Designing a helical minibinder for archaeal ribosomal protein eS24

A leucine in a short loop between two strands marks the binding site on this target, the archaeal small ribosomal subunit protein eS24. The binder is an 85-residue miniprotein that presents two helices to it. All structures and all effects on binding described here are computed by a model, not measured.

Target sequence: MMKIIDRRENQLLNRVELNFSVTHEGKTTPSRSELIQTVAKMEPGCKPSLVVVKKVNTRFGQALTTGVAMVYNTREAMNVEAPYVLEKHAVEKEGEKEGEKEGEGDADNSGGEN

Starting binder: SKEERKIRRIRRLLRRMRRKTRRMRRLERLAIRKIRNTIRNSPKGSRRALRLIRLLIEDLARSQREHRREMRELRERIIRIALEQ

Target residues are always marked as such, and all others belong to the binder. At the start, L30 and K34 on helix 1 and L56 and L60 on helix 2 surround that leucine, target L12. L52, L55 and L56 lie against target Q11, while K34 and D59 hydrogen-bond to the loop's backbone. Each variant is made from, and compared with, the baseline, meaning the best design so far.

1. How would you characterise the predicted binding outcome of L30→F/A31→L? Prediction: greatly impaired binding. In the baseline, L30 rests against target L12 and A31 just grazes it. With both enlarged, the model cannot place the binder with confidence, so there are no new contacts to read. Crowding around the target leucine is a reasonable inference, though either mutation could be responsible.

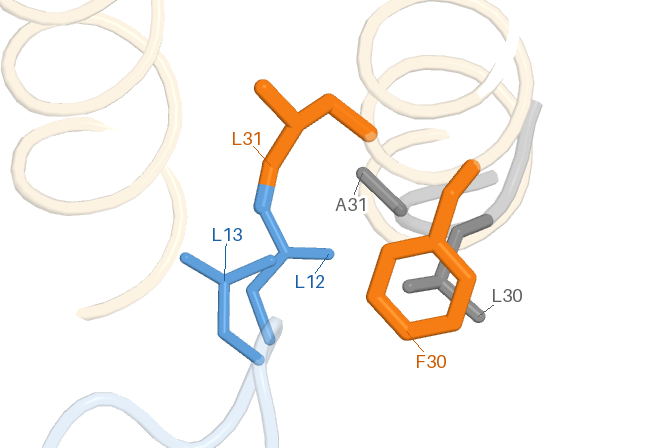
L30→F/A31→L beside target L12 and L13, with old side chains gray, new ones orange and target residues blue. These views use one predicted model apiece and draw its polar contacts as dashes; the discussion ignores those that don't recur across predictions.

2. On predicted binding, should L13→N/L27→Y be avoided? Prediction: no, it boosts binding. L27 only brushes target L12 and L13, whereas Y27, in a shifted pose, lies against target L13 and V80. The larger ring plausibly covers more of this nonpolar patch. Binder position 13 has no steady contact before or after, which makes the tyrosine the likelier cause without proving it. Both mutations enter the baseline.

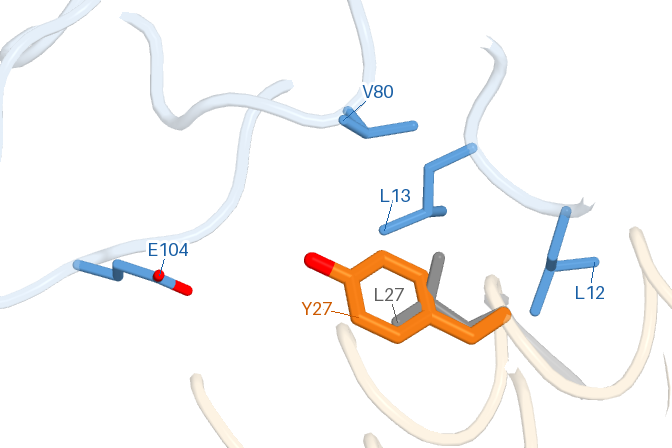
L27→Y with target L12, L13, V80 and E104, the old binder laid onto the new pose.

3. Is R23→L/Y27→L expected to improve binding to the target? Prediction: no, it makes binding worse. R23 gives up a salt bridge with target E104, and the leucine replacing it hardly reaches target V80. L27 keeps the contact with target L13 but loses the tyrosine's contact with target V80. The pose shifts and K34 gains a hydrogen bond to target N14, apparently too little to compensate.

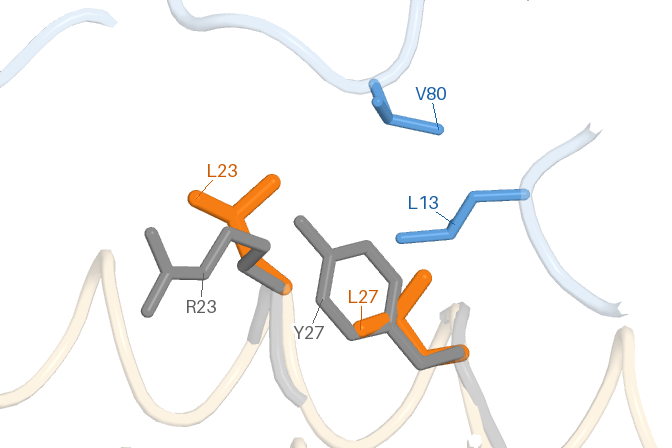
Y27→L/R23→L with target L13 and V80, the old binder laid onto the new pose.

4. Plainly, does L30→D/L55→F help or harm predicted binding? Prediction: it harms it badly. The original leucines sit against target L12 and Q11 respectively, and the variant yields no reliable pose. Aspartate would put a charge beside a nonpolar side chain, and phenylalanine may be too bulky next to the loop. The pair does not separate these explanations.

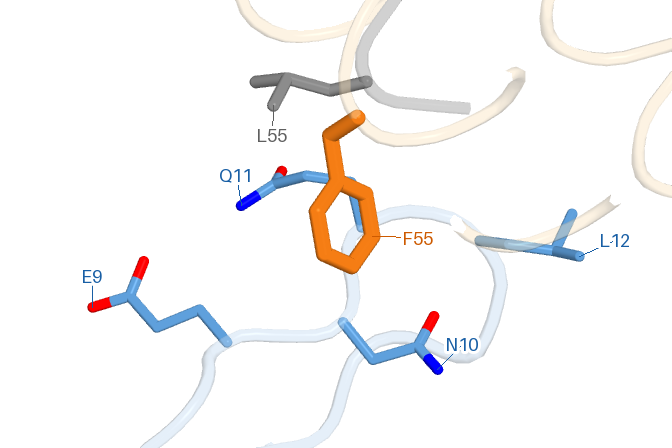
L55→F near target E9, N10, Q11 and L12, the variant laid onto the earlier design's pose.

5. Is L30→I/L55→I a predicted gain-of-affinity change? Prediction: yes, affinity improves. The partners stay the same, target L12 for position 30 and target Q11 for position 55, although the pose shifts. Isoleucine keeps leucine's size and nonpolar character but branches closer to the backbone, so a better fit is possible. The contacts alone do not explain the result. Both isoleucines are carried forward.

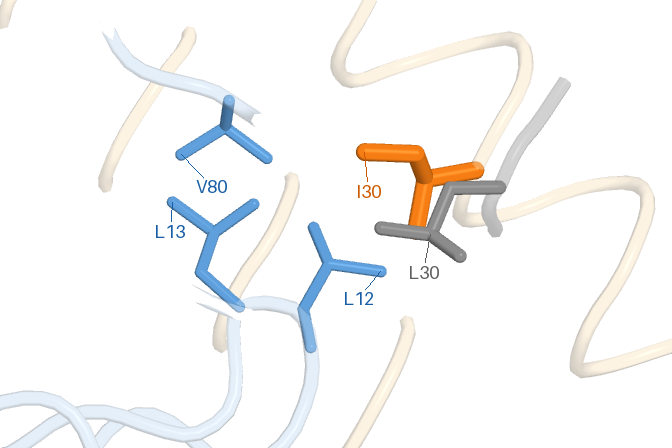
L30→I beside target L12, L13 and V80.

6. How would you characterise the predicted outcome of K6→M/R23→S? Prediction: impaired binding. Position 6 makes no lasting contact either way. In this baseline R23 sits near the like charge of target K54, while S23 only skims target A82 and Y84. As the pose moves, Y27 gains contact with target V80 and L52 with target Q11, but I30 and A31 both leave target L12. Uncovering that leucine may outweigh any relief from repulsion.

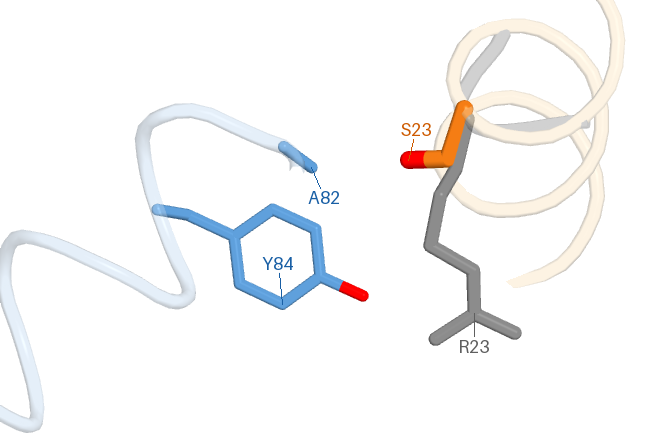
R23→S with target A82 and Y84, the old binder laid onto the new pose.

7. Should L52→R/E66→Q be avoided, going by predicted binding? Prediction: not necessarily, as it is about neutral. L52 makes only marginal contact with target Q11, and R52 hydrogen-bonds to it. E66 has no steady partner, and Q66 just reaches target K55. A hydrogen bond at an exposed edge competes with water, which may be why it adds so little. The baseline stays.

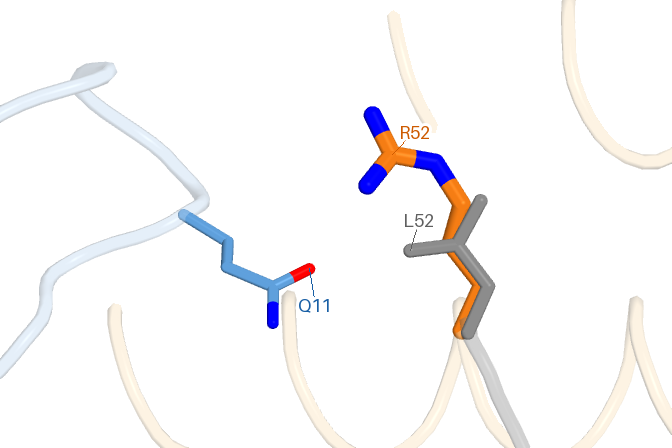
L52→R beside target Q11.

8. Does E66→Q/R69→E improve predicted binding to the target? Prediction: no, it is roughly neutral. The mutations remove a negative charge at one position on helix 2 and reverse a positive charge a turn later. The pose shifts, but neither position holds a steady target contact before or after, consistent with the lack of effect. Neither mutation is kept.

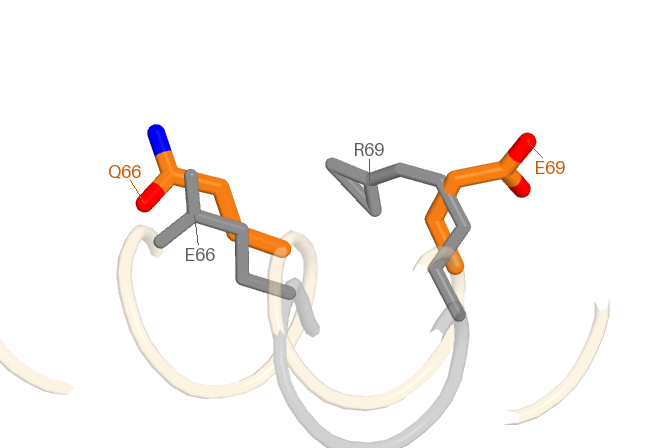
E66→Q/R69→E, with no target residue close enough to be drawn.

9. In plain terms, does R26→L/E66→Q help or harm predicted binding? Prediction: it helps. R26 hydrogen-bonds to the backbone of target V80, whereas L26 settles against that valine in a shifted pose, a natural pairing of nonpolar side chains. Q66 again only grazes target K55. Because E66→Q appears in two neutral variants, the leucine is the likelier contributor, though it is not tested alone. Both join the baseline.

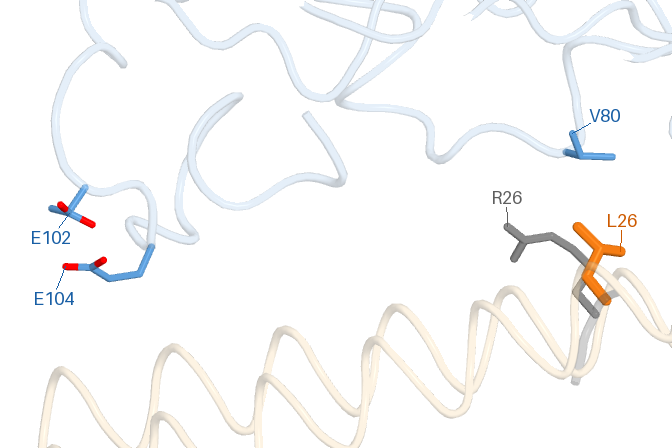
R26→L with target V80, E102 and E104.

10. Is R19→Q/Y27→I predicted to be a gain-of-affinity change? Prediction: no, it reduces affinity. Q19 stays against target Y84 but cannot keep the arginine's salt bridge with target D106. I27 touches target L13, as the tyrosine does. In the shifted pose R23 gains contact with target A82, while I30 leaves target L12 and E70 loses its salt bridge with target K55. These lost contacts could together account for the result.

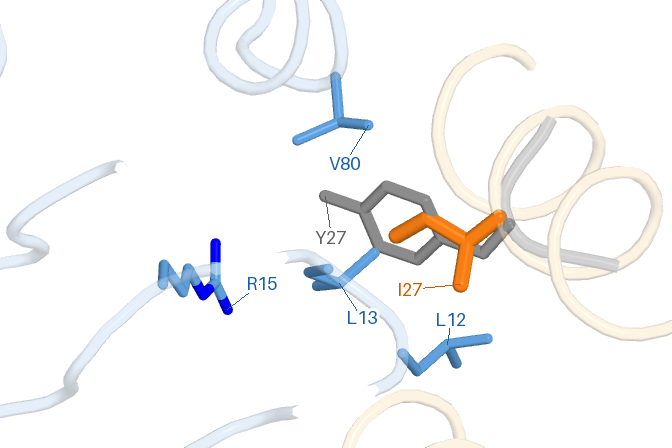
Y27→I with target L12, L13, R15 and V80.

11. What is the predicted binding outcome of R19→Q/T21→A/R69→E? Prediction: impaired binding. This time Q19 loses both of the arginine's partners, target Y84 and D106, and positions 21 and 69 have no steady contact in either form. The pose moves, bringing E70 against target K55 and taking R23 away from target K54. The detachment of position 19 is the most visible cost, but it is not isolated.

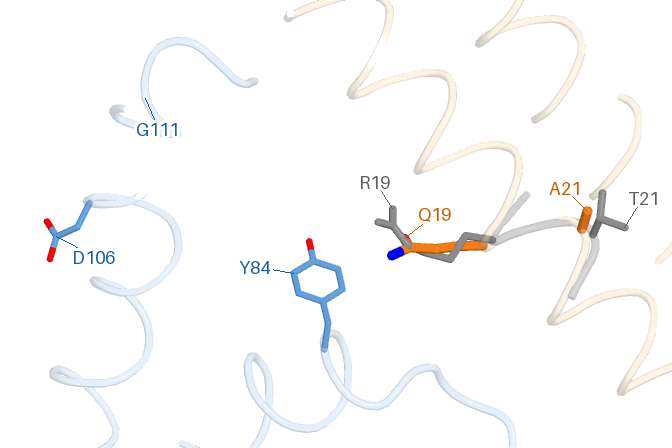
R19→Q/T21→A with target Y84, D106 and G111.

12. Do the binding predictions say R19→Q/R23→H should be avoided? Prediction: yes, binding drops sharply. The binder adopts a different pose, in which Q19 again has neither target Y84 nor D106. H23 escapes the repulsion from target K54, hydrogen-bonds to the backbone of target V80 and A82, and presses against target E81 and A82. Attractive contacts at one residue evidently say little about the whole interface once the binder has moved.

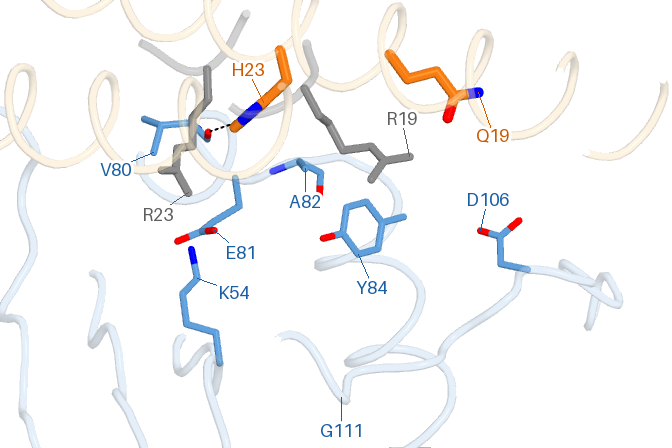
R23→H/R19→Q with target K54, V80, E81, A82, Y84 and D106.

13. Does E3→K/R23→S improve modelled binding to the target? Prediction: no, it is roughly neutral. Position 3 has no steady contact with either charge. Serine removes the positive charge near target K54 but finds no partner of its own. That repulsion therefore seems to cost little, and the predicted drop in variant 6 cannot be a general property of S23. The baseline is unchanged.

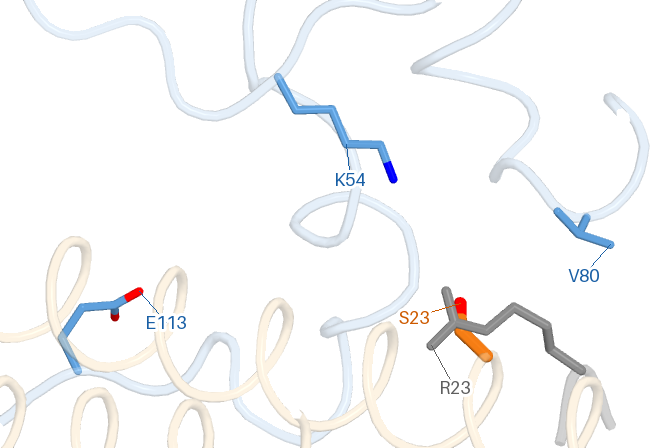
R23→S with target K54, V80 and E113.

14. Put plainly, does R19→Q/Y27→I/R69→E help or harm predicted binding? Prediction: it helps. Q19 gives up the salt bridge with target D106, but now lies against target P83 and Y84 and hydrogen-bonds to the latter's backbone. I27 reaches target V80 as well as target L13. E69, where arginine has no partner, forms a salt bridge with target K55. The shifted pose also brings R16 and K20 onto target Y84. K20 replaces R23 near target K54, K34 loses its bond to target N14, and E70 its bridge to target K55. This variant differs from variant 10 only by R69→E, so that mutation makes the difference in this setting, although it does not bring a predicted gain in variants 8 or 11. The three mutations appear to depend on one another, and all are carried forward.

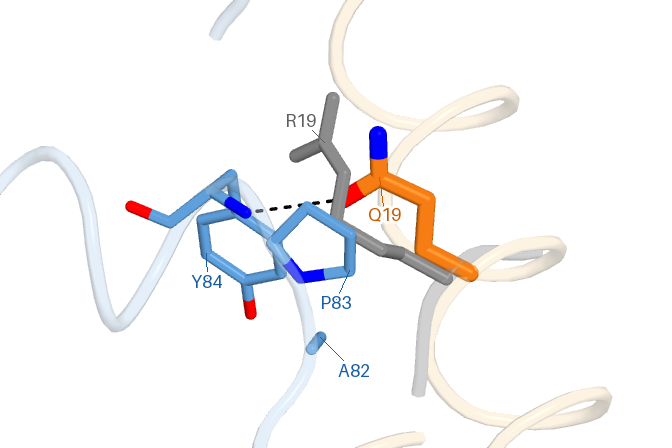
R19→Q with target A82, P83 and Y84, the old binder laid onto the new pose.

15. Does Q19→Y/R23→L give a predicted gain of affinity? Prediction: no, it greatly reduces affinity. Y19 touches target A82 and P83 but loses target Y84, backbone hydrogen bond included. In this baseline R23 runs along target V80, E81 and A82 and bonds to the backbone of target N79, and L23 keeps only the valine contact. Q66 also loses hydrogen bonds to target R15 and E17. The more hydrophobic pair seems a poor match for a surface offering backbone polar groups.

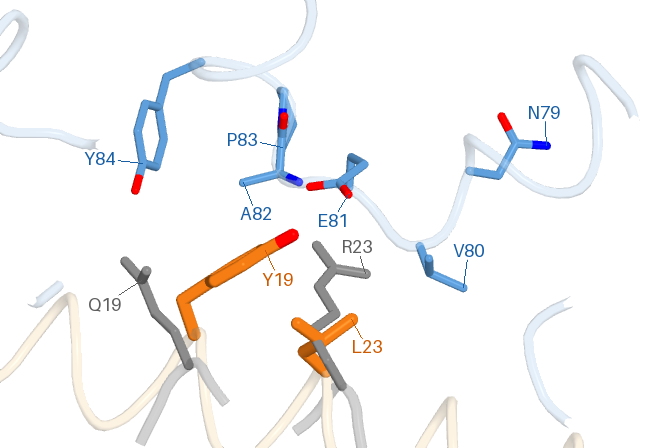
R23→L/Q19→Y with target N79, V80, E81, A82, P83 and Y84.

16. How would you characterise the computed outcome of R23→S/R33→E? Prediction: essentially unchanged binding. Serine gives up the arginine's contacts along target N79 to A82, but hydrogen-bonds to the backbone of target V80, and K20 gains contact with target A82. Position 33 has no steady partner with either charge. A small polar residue can apparently stand in at position 23, perhaps helped by its neighbour. The baseline stays.

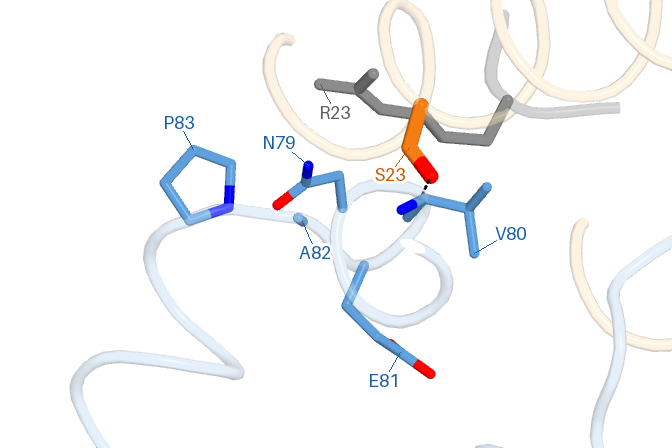
R23→S with target N79, V80, E81, A82 and P83.

17. Judged on predicted binding, should R12→A/R16→E be avoided? Prediction: yes, binding falls steeply. R12 rests against target E113 and R16 against target Y84, and neither replacement keeps a steady contact. The pose shifts, and although K34 regains target N14, Q19 comes away from target P83 and Y84. The long arginines may hold this end of helix 1 in place, and their charge may suit the target's acidic tail.

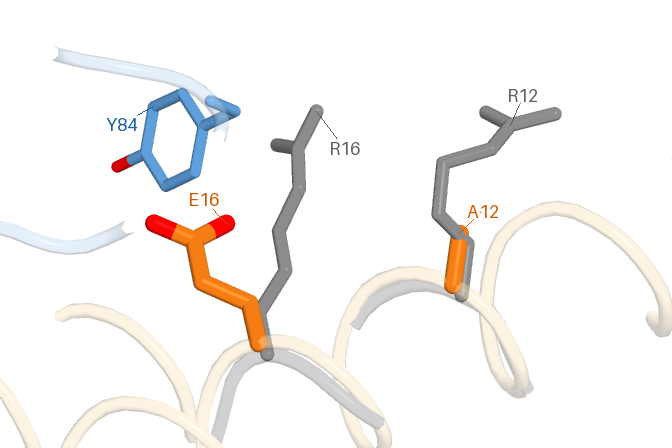
R12→A/R16→E with target Y84, the old binder laid onto the new pose.

18. Is K20→S/I55→V expected to improve binding? Prediction: no, it makes binding worse. S20 removes a like charge near target K54 but also the contact with target Y84. V55 still meets target Q11, with a smaller side chain. R23 now lies close to the positive target R15 and K54, and E70 trades its salt bridge with target K54 for a hydrogen bond to target Y84. The repulsion seems to be relocated while packing is lost, and either mutation may contribute.

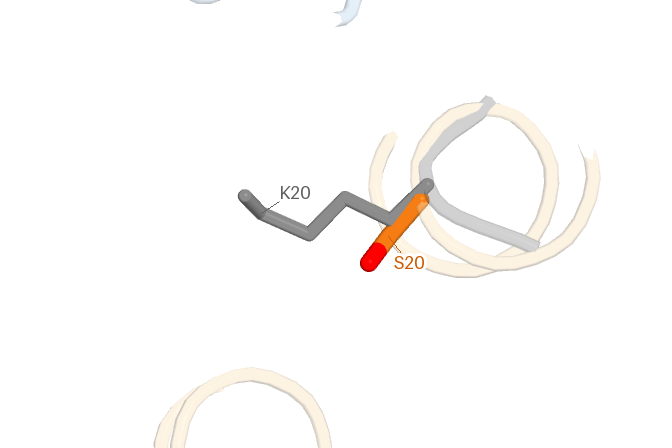
K20→S, the old binder laid onto the new pose, with no target residue close enough to be drawn.

19. Plainly, does I30→Y/E69→L/L74→I help or harm predicted binding? Prediction: it harms it severely. I30 lightly touches target L12 and V80, while Y30 leans on the valine only. L69 cannot form the salt bridge with target K55, and I74 loses a faint contact with target Y84. The pose shifts and Q19 again leaves target P83 and Y84. The lost bridge is one plausible cause, and a ring at position 30, as in variant 1, is another.

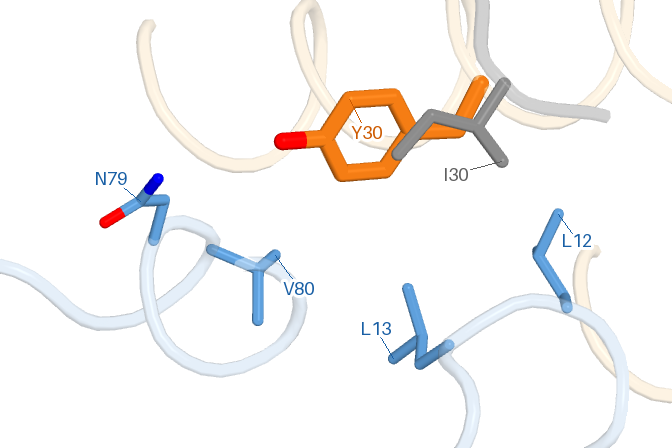
I30→Y with target L12, L13, N79 and V80.

The best design overall is variant 14, which differs from the start by L13→N/R19→Q/R26→L/L27→I/L30→I/L55→I/E66→Q/R69→E. Its predicted binding is far better than the start's and its modelled interface is confident, but whether it really binds is unknown.

Final binder: SKEERKIRRIRRNLRRMRQKTRRMRLIERIAIRKIRNTIRNSPKGSRRALRLIRILIEDLARSQRQHREEMRELRERIIRIALEQ

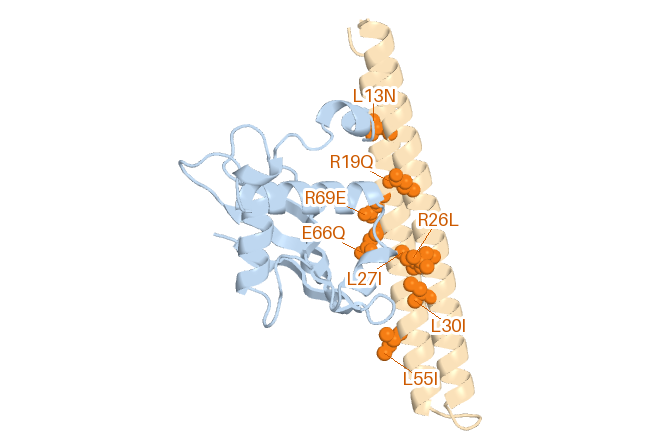
The whole final complex, with the target pale blue, the binder pale orange and side chains that differ from the start as orange spheres.

What does this target want from a binder? The predictions favor a close, mostly aliphatic surround for the loop at target Q11 and L12, built from A31, I55, L56 and L60, with I30 at its edge. K34 and D59 hydrogen-bond to the loop's backbone throughout the start and final models, though no variant replaces them. Next door, the predictions favor medium nonpolar side chains, L26 and I27, over the patch formed by target L13 and V80.

Further along helix 1, they favor long polar side chains. R16, Q19 and K20 gather around target Y84, R12 meets target E113, and arginine or serine at position 23 bonds to the backbone near target V80. On helix 2, R62, S63 and Q66 make polar contacts with the target's strands, while E69, E70 and E73 pair with target K54 and K55. Q19 and E69 are favored together with I27, not as independent gains.

The predictions disfavor variants that bring rings or an aspartate to position 30, extra bulk to 31 or 55, leucine to 23 or 69, or tyrosine to 19, and those that strip the basic side chains from 12, 16 or 20. Since every variant combines mutations, these are cautions about combinations more than verdicts on single residues.